# A nanobody against an archaeal phosphohydrolase

The target is a phosphohydrolase from Candidatus Bathyarchaeota archaeon.

Target sequence: MSDADKLDAMGAVGIYRAAQYSVEHERPPKEFINHFHEKLLKLKDILYTVEAKKLAEKRHKFMLNYLDQIGKELKGLS

Starting nanobody, numbered sequentially along the chain: QVQLVESGGGLVQAGGSLRLSCAASGIVDSILTVAWYRQDPGKQRALVARIFKSDLLLYDDSVKGRFTISRDNAKNTVHLQMNSLKPEDTAVYYCNAYLQDTTDHYWGQGTQVTVSS

The predicted pose of the binder on its target:
Amino acid sequence: MSDADKLDAMGAVGIYRAAQYSVEHERPPKEFINHFHEKLLKLKDILYTVEAKKLAEKRHKFMLNYLDQIGKELKGLS
Amino acid sequence: QVQLVESGGGLVQAGGSLRLSCAASGIVDSILTVAWYRQDPGKQRALVARIFKSDLLLYDDSVKGRFTISRDNAKNTVHLQMNSLKPEDTAVYYCNAYLQDTTDHYWGQGTQVTVSS
Repeated sequence: MSDADKLDAMGAVGIYRAAQYSVEHERPPKEFINHFHEKLLKLKDILYTVEAKKLAEKRHKFMLNYLDQIGKELKGLS
Repeated sequence: QVQLVESGGGLVQAGGSLRLSCAASGIVDSILTVAWYRQDPGKQRALVARIFKSDLLLYDDSVKGRFTISRDNAKNTVHLQMNSLKPEDTAVYYCNAYLQDTTDHYWGQGTQVTVSS
């Protein structure tokens, strides 16, 4: 899997693709969220190039913000 | 800026328990996540568990059911309760924190966990 393929799974585009897959496979919200830990949040650590790592840090941070927000919404806190 | 200080590591027999603590100081209200990572010799740090400001919890499959991450907001401290320890849990454990409004993140100094058979 290339750096480009990994980056395409991260950030806002990555969230969209993961949600699409979750709907197609009837994943409940808990399993969707766990997929971030299982795979998506680990992607920044297996990139090869410096440029990819820089972009990945921004996309990684976006996913962390997303997860915090969806956690609040699932509890009815936002 | 945030400073993180880990404590609670040590030597324990297989099947035993340890409780790691990560005390945060500085601009702690800006912390988005606190995570525990482990590092094996010659390897990159690997995510073990994460707690979000929202109290969302994430665990690596290898520790699920054995480790529990929790937070004491009054003391700005995050704990990792490590039960049913195995020799393969032997590693240096690091605390990590991401801030809410930047890509900045901070590491503690690490604490050694050694599990003997």

All structures and outcomes here came from a structural model and remain unverified by experiment.

## CDR2 and the surface around target H37

Trial 1 made three swaps in the binder's CDR2, D55Q, L58M and Y59L, and predicted affinity was much lower than for the starting design. Binder D55 had only grazed target K75, while L58 rested against target H37 and Y59 hydrogen-bonded to it through the backbone. The model could not place the variant reliably, so its contacts offered no explanation.

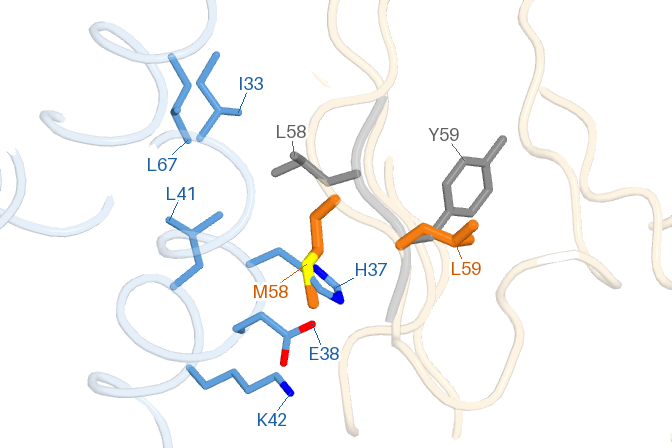
Binder L58M and Y59L, overlaid on the earlier pose near target H37 and L41, with old side chains gray, new ones orange and target residues blue. Each close-up shows one of several predicted models, with close polar atoms joined by dashes; the description keeps to bonds found in a majority of the models.

Trial 2 combined L58G with Y59I and underperformed badly in silico. Both binder positions had met target H37, and the variant's placement was uncertain. Glycine leaves no side chain to cover the histidine ring and makes the backbone more flexible, either of which could have hurt.

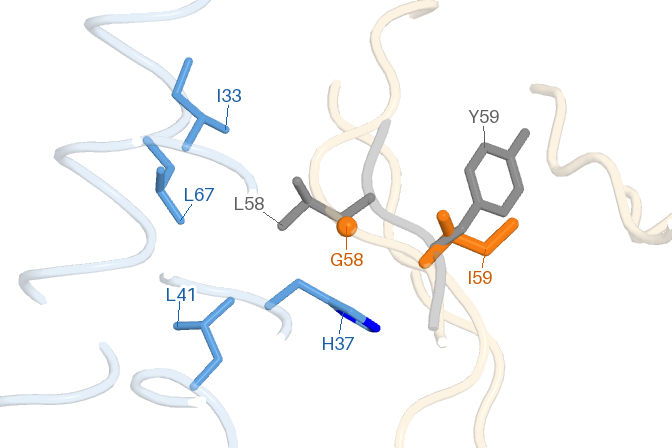
Binder L58G and Y59I, overlaid on the earlier pose near target I33, H37 and L41.

In trial 3, L58P with T102V was predicted to be strongly deleterious, and no dependable binding mode emerged. Proline lacks an amide hydrogen and may have distorted the binder's backbone beside target H37. In CDR3, binder T102 had bonded to target K61 through its backbone, which valine could in principle also do.

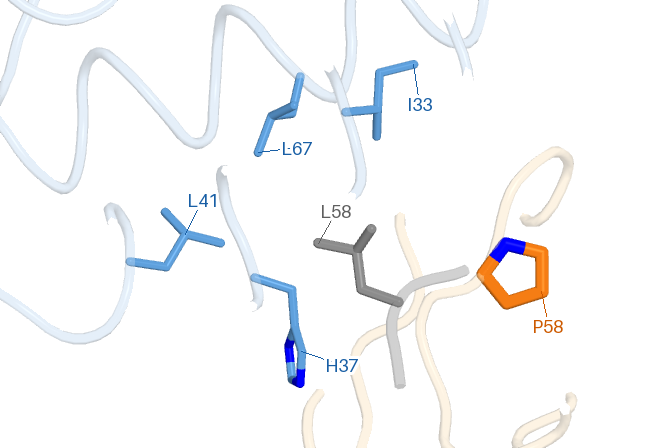
Binder L58P, overlaid on the earlier pose near target H37 and L41.

Trial 4 paired L56P with T102N, and predicted affinity fell sharply. Binder L56 had lain against target I33 and L67, a natural match of nonpolar side chains. A short, rigid proline might not reach both, although without a reliable pose its effect could not be separated from that of the CDR3 swap.

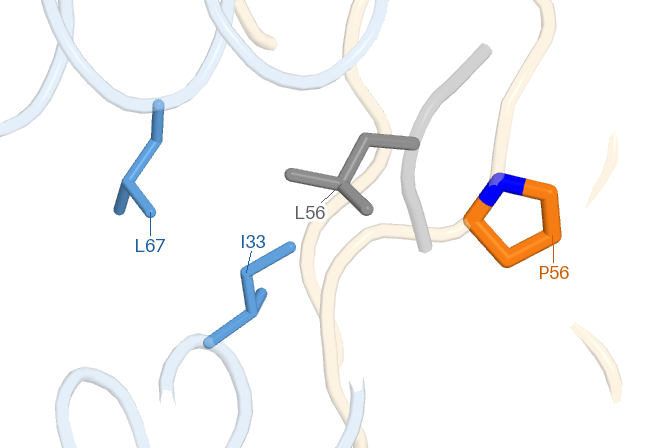
Binder L56P, overlaid on the earlier pose near target I33 and L67.

## The helix bearing target K61, L64 and D68

Trial 5 introduced R50E, F52V and Y59W, a combination predicted to be highly deleterious. Binder R50 had touched target L64, and the ring of binder F52 had spanned target L64, L67 and D68. The new pose was unresolved, but valine offers much less surface than phenylalanine, and glutamate reversed the charge at position 50. Tryptophan also added bulk near target H37.

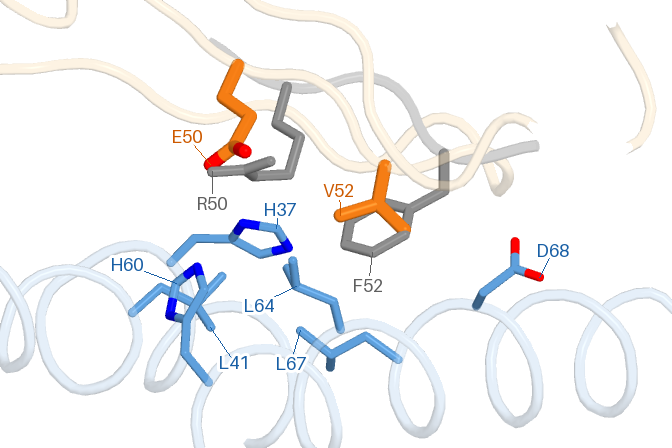
Binder F52V and R50E with target L64, L67 and D68.

With F52H and Y59F, trial 6 gave far lower predicted affinity. Histidine kept a ring at binder position 52, but a smaller, more polar one that probably suited target L64 and L67 less well. The swap at 59 removed only a hydroxyl. No trustworthy structure was available to test this reading.

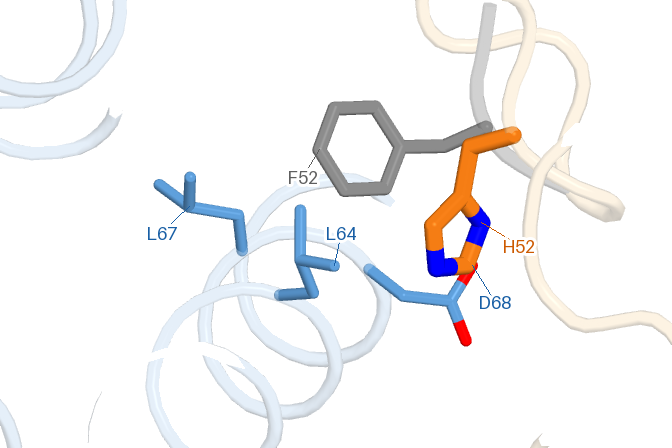
Binder F52H with target L64, L67 and D68.

Trial 7 changed all three binder loops with L32P, F52W and T103R, and it greatly underperformed in silico. In CDR1, L32 had nestled among target K61, L64, N65 and D68, while T103 in CDR3 had leaned on target K58 and K61. The variant found no convincing pose. Proline may have bent CDR1, tryptophan may have been too large, and arginine may have been repelled by the lysines.

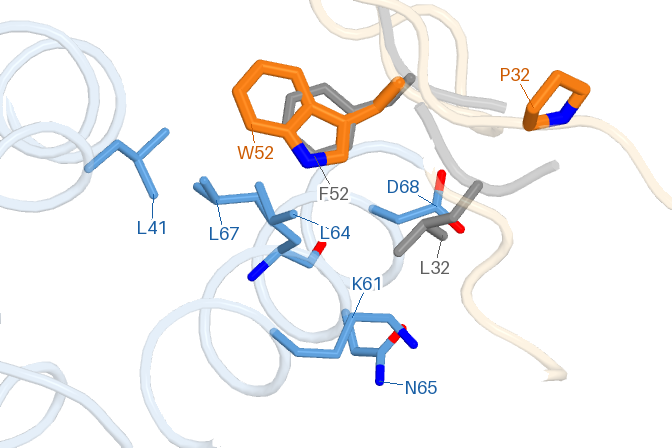
Binder F52W and L32P, overlaid on the earlier pose near target K61, L64, L67 and D68.

Trial 8 altered CDR3 with Y98K, L99I and T103I. Predicted affinity was lower, though less severely than in the preceding trials. Binder Y98 had hydrogen-bonded to target E57 while covering target H60 and L64, and binder L99 had made a backbone bond to target K61. Lysine might pair with E57 but cannot supply a flat aromatic face. The new contacts were too uncertain to assign a cause.

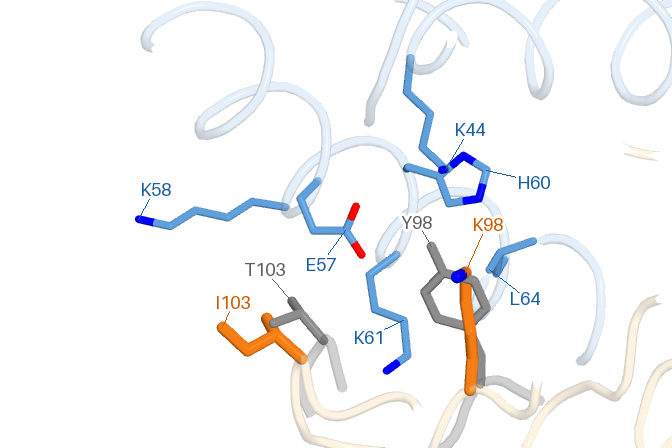
Binder Y98K and T103I with target E57, K58, H60, K61 and L64.

The swaps of trial 9, F52L and T102W, were predicted to be strongly deleterious. Leucine kept binder position 52 nonpolar, so the ring's shape may have mattered against target L64 and L67. Equally, tryptophan may have crowded CDR3 near target K61. The model offered no firm placement to decide between them.

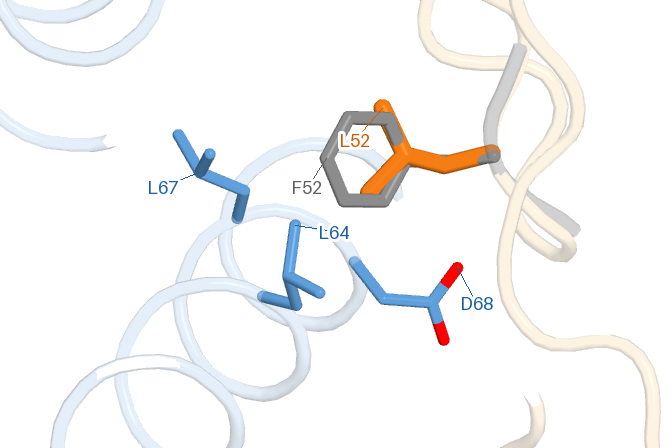
Binder F52L with target L64, L67 and D68.

Trial 10 made S54A, L58I and Y59G, and predicted affinity dropped steeply. Binder S54 had sat close against target D68, G71 and K72, with hydrogen bonds to D68 and a backbone bond to target K75. Alanine lacks the hydroxyl that joined this network. The other swaps may have disturbed the segment beside target H37, and the pose was left undetermined.

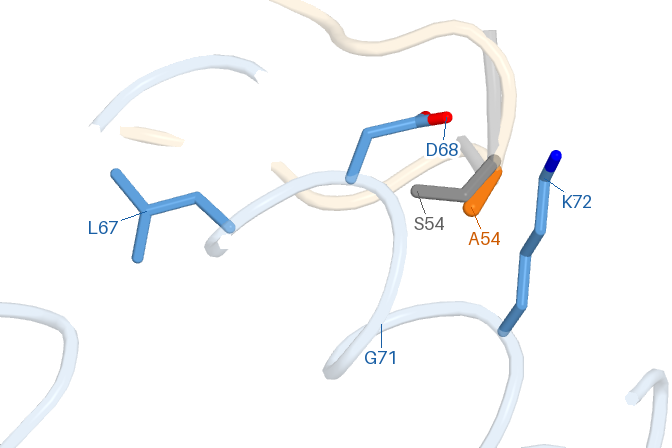
Binder S54A with target D68, G71 and K72.

Trial 11, with F52Y, Y59F and T102R, also underperformed by a wide margin in silico and lacked a reliable pose. Tyrosine added a hydroxyl to the binder ring facing target L64 and L67, which is costly if buried without a partner. Arginine brought positive charge near target K61. Either was a plausible liability.

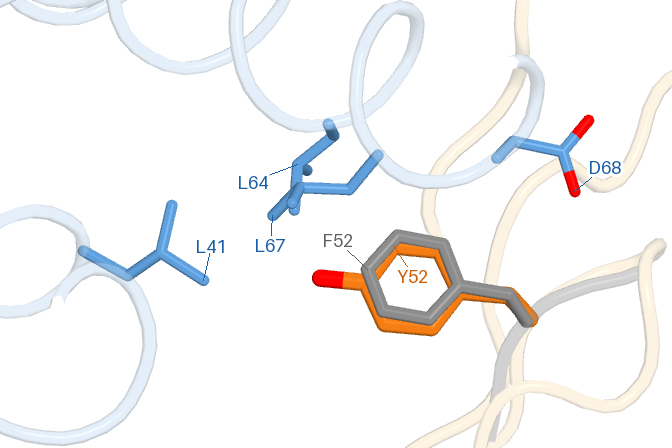
Binder F52Y with target L64, L67 and D68.

## The flanks and the centre of the interface

Trial 12 combined D55Q, Y59L and H105K. Predicted affinity was higher, and this variant replaced the start as the best design so far. In CDR3, binder H105 had scarcely reached target E57, whereas K105 lay against it and formed a salt bridge, despite the like charge of nearby target K44. Binder Q55 made no lasting contact, and L59 only brushed target N34, H37 and E38.

In the binder's framework, D60 gained a hydrogen bond to target H37 but approached the like-charged target E38, to which binder D61 made a new backbone bond. Binder S54 lost touch with target G71. Since D55Q and Y59L had also been in trial 1, the salt bridge was an attractive explanation, but H105K was never tested alone.

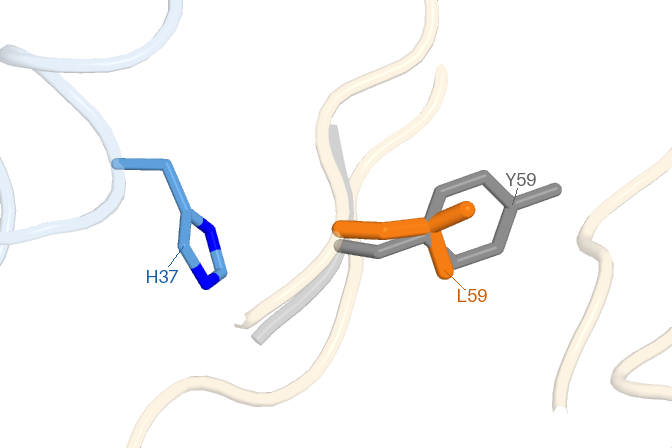
Binder Y59L with target H37.

Trial 13 added L32F and S54R to this design and was predicted to be highly deleterious. Both swaps enlarged binder residues that had fitted closely around target D68. Arginine might seem a good partner for aspartate, but it probably lacked room and would also have approached target K72. No credible pose was obtained.

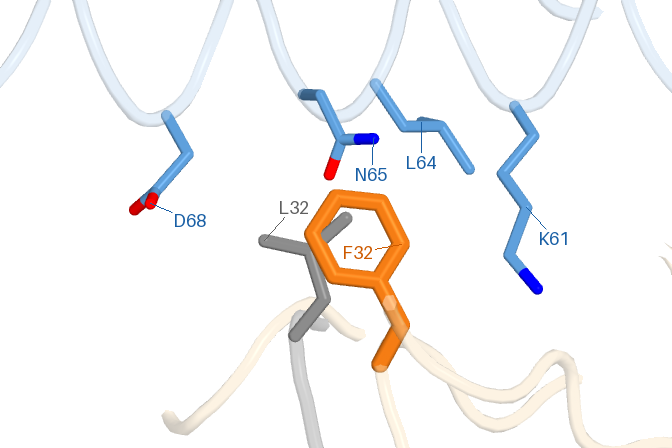
Binder L32F with target K61, L64, N65 and D68.

Trial 14 brought V28T, L57I and L58M, which outperformed the best design so far in silico and were carried forward. Binder positions 28 and 57 made no persistent target contact before or after. Binder L58 had touched only target H37, but the longer, flexible methionine also reached target I33, L41 and L67. Binder D60 drew away from target H37 and the repulsive E38, and binder D61 lost its backbone bond to E38.

Fuller coverage of the nonpolar patch was a likely contributor. Yet L58M had also been in trial 1, so any benefit seemed to depend on the surrounding sequence.

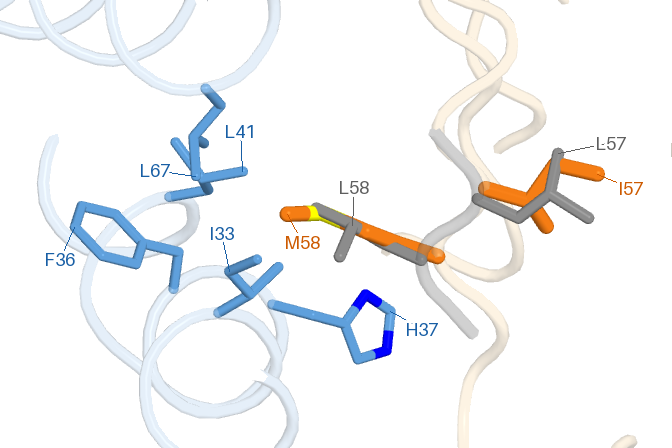
Binder L58M and L57I with target I33, H37, L41 and L67.

## The loops along target E57 to K72

In trial 15, S54T with Y98P gave much lower predicted affinity than the best design so far, and the binder could not be placed with confidence. Threonine kept a hydroxyl but added a methyl group in the tight space by target D68. Proline removed both the hydroxyl that had bonded to target E57 and the ring that had covered target H60 and L64.

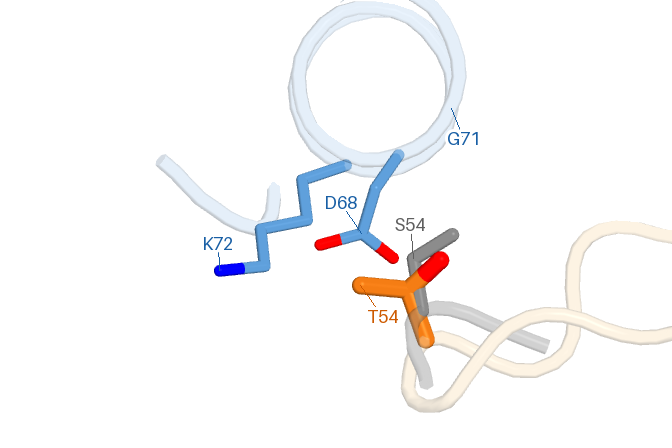
Binder S54T, overlaid on the earlier pose near target D68, G71 and K72.

Trial 16 made L32N and K53N and underperformed heavily in silico. Binder N32 hydrogen-bonded to target N65 but gave up leucine's packing against target K61, L64, N65 and D68. Binder N53 kept the backbone bond to D68, though it lost lysine's positive charge. Binder S54 and Y98 gained contact with target G71 and K61, respectively. The result suggested that one exposed hydrogen bond was a poor exchange for a well-seated nonpolar side chain.

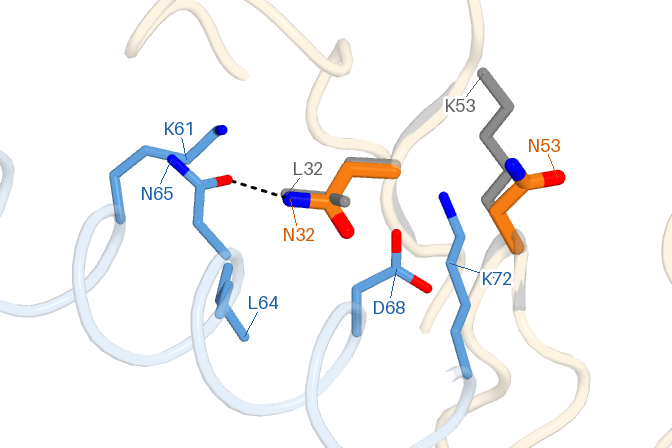
Binder L32N and K53N with target K61, L64, N65 and D68.

Trial 17 combined L32V, F52E and L56M, and predicted affinity was far lower. All three binder positions had covered the nonpolar surface formed by target I33, L64 and L67. Valine shortened the reach at 32, methionine changed the shape at 56, and glutamate put negative charge by the leucines and target D68. That charge looked most suspect, but there was no dependable pose to confirm it.

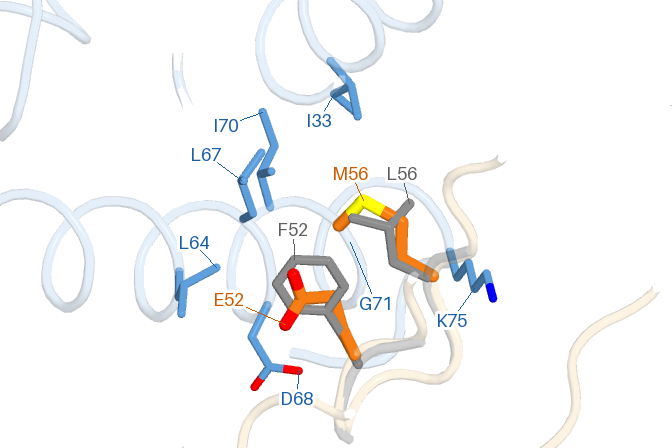
Binder L56M and F52E, overlaid on the earlier pose near target I33, L64, L67 and D68.

In trial 18, V34M with T102Q was predicted to be beneficial, and both swaps were kept. Binder position 34 in CDR1 had no stable target contact either way, and Q102 retained threonine's backbone bond to target K61. Binder L47 lost its contact with target H37, and binder D60 lost its hydrogen bonds there. These contacts did not explain the gain.

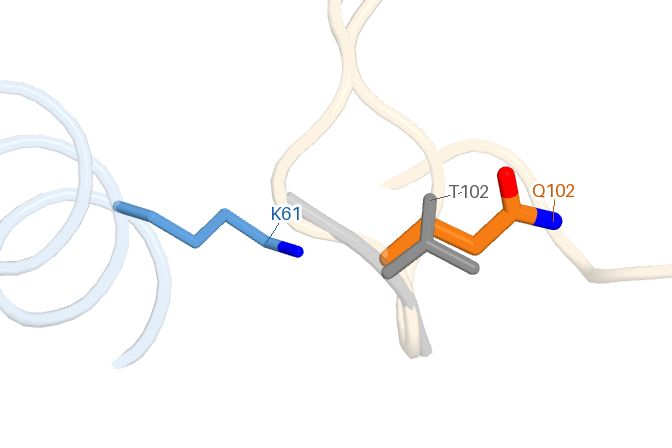
Binder T102Q with target K61.

## What this target wants from a binder

The best design overall came from trial 18 and carried V28T, V34M, D55Q, L57I, L58M, Y59L, T102Q and H105K. It far outperformed the start in silico, although its modelled interface was only moderately certain.

Final nanobody: QVQLVESGGGLVQAGGSLRLSCAASGITDSILTMAWYRQDPGKQRALVARIFKSQLIMLDDSVKGRFTISRDNAKNTVHLQMNSLKPEDTAVYYCNAYLQDQTDKYWGQGTQVTVSS

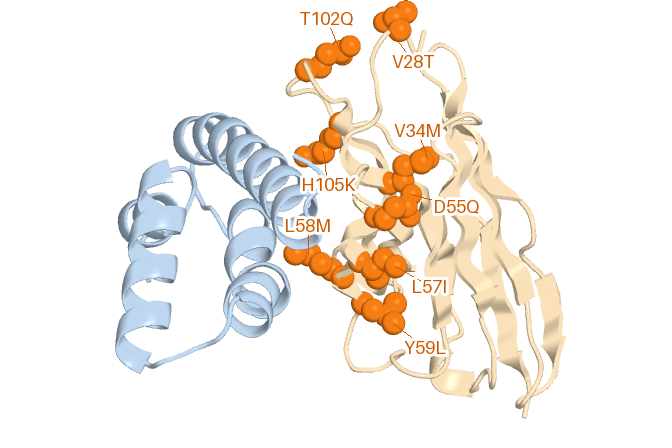
The final complex, with the target pale blue, the binder pale orange and side chains that differ from the start as orange spheres.

The predictions favor a nonpolar core over target I33, H37, L41, L64 and L67, supplied by leucines at binder positions 32 and 56, phenylalanine at 52 and methionine at 58. Every variant that replaced L32, F52 or L56 had much lower predicted affinity, though swaps always came in groups and no single one was proven responsible.

Around that core, they favor a small serine at binder 54 to bond with target D68, tyrosine at 98 to cover target H60 and L64 while bonding to E57, and lysine at 105 to pair with target E57. Binder positions 53, 59, 99, 100 and 102 bonded through their backbones, so preserving loop shape probably matters there. Leucine at 59 and glutamine at 102 were compatible with those bonds.

The predictions argue against proline or glycine in the contacting segments, polar or resized side chains at binder 32 and 52, extra bulk at 54, and arginine beside target K58 and K61.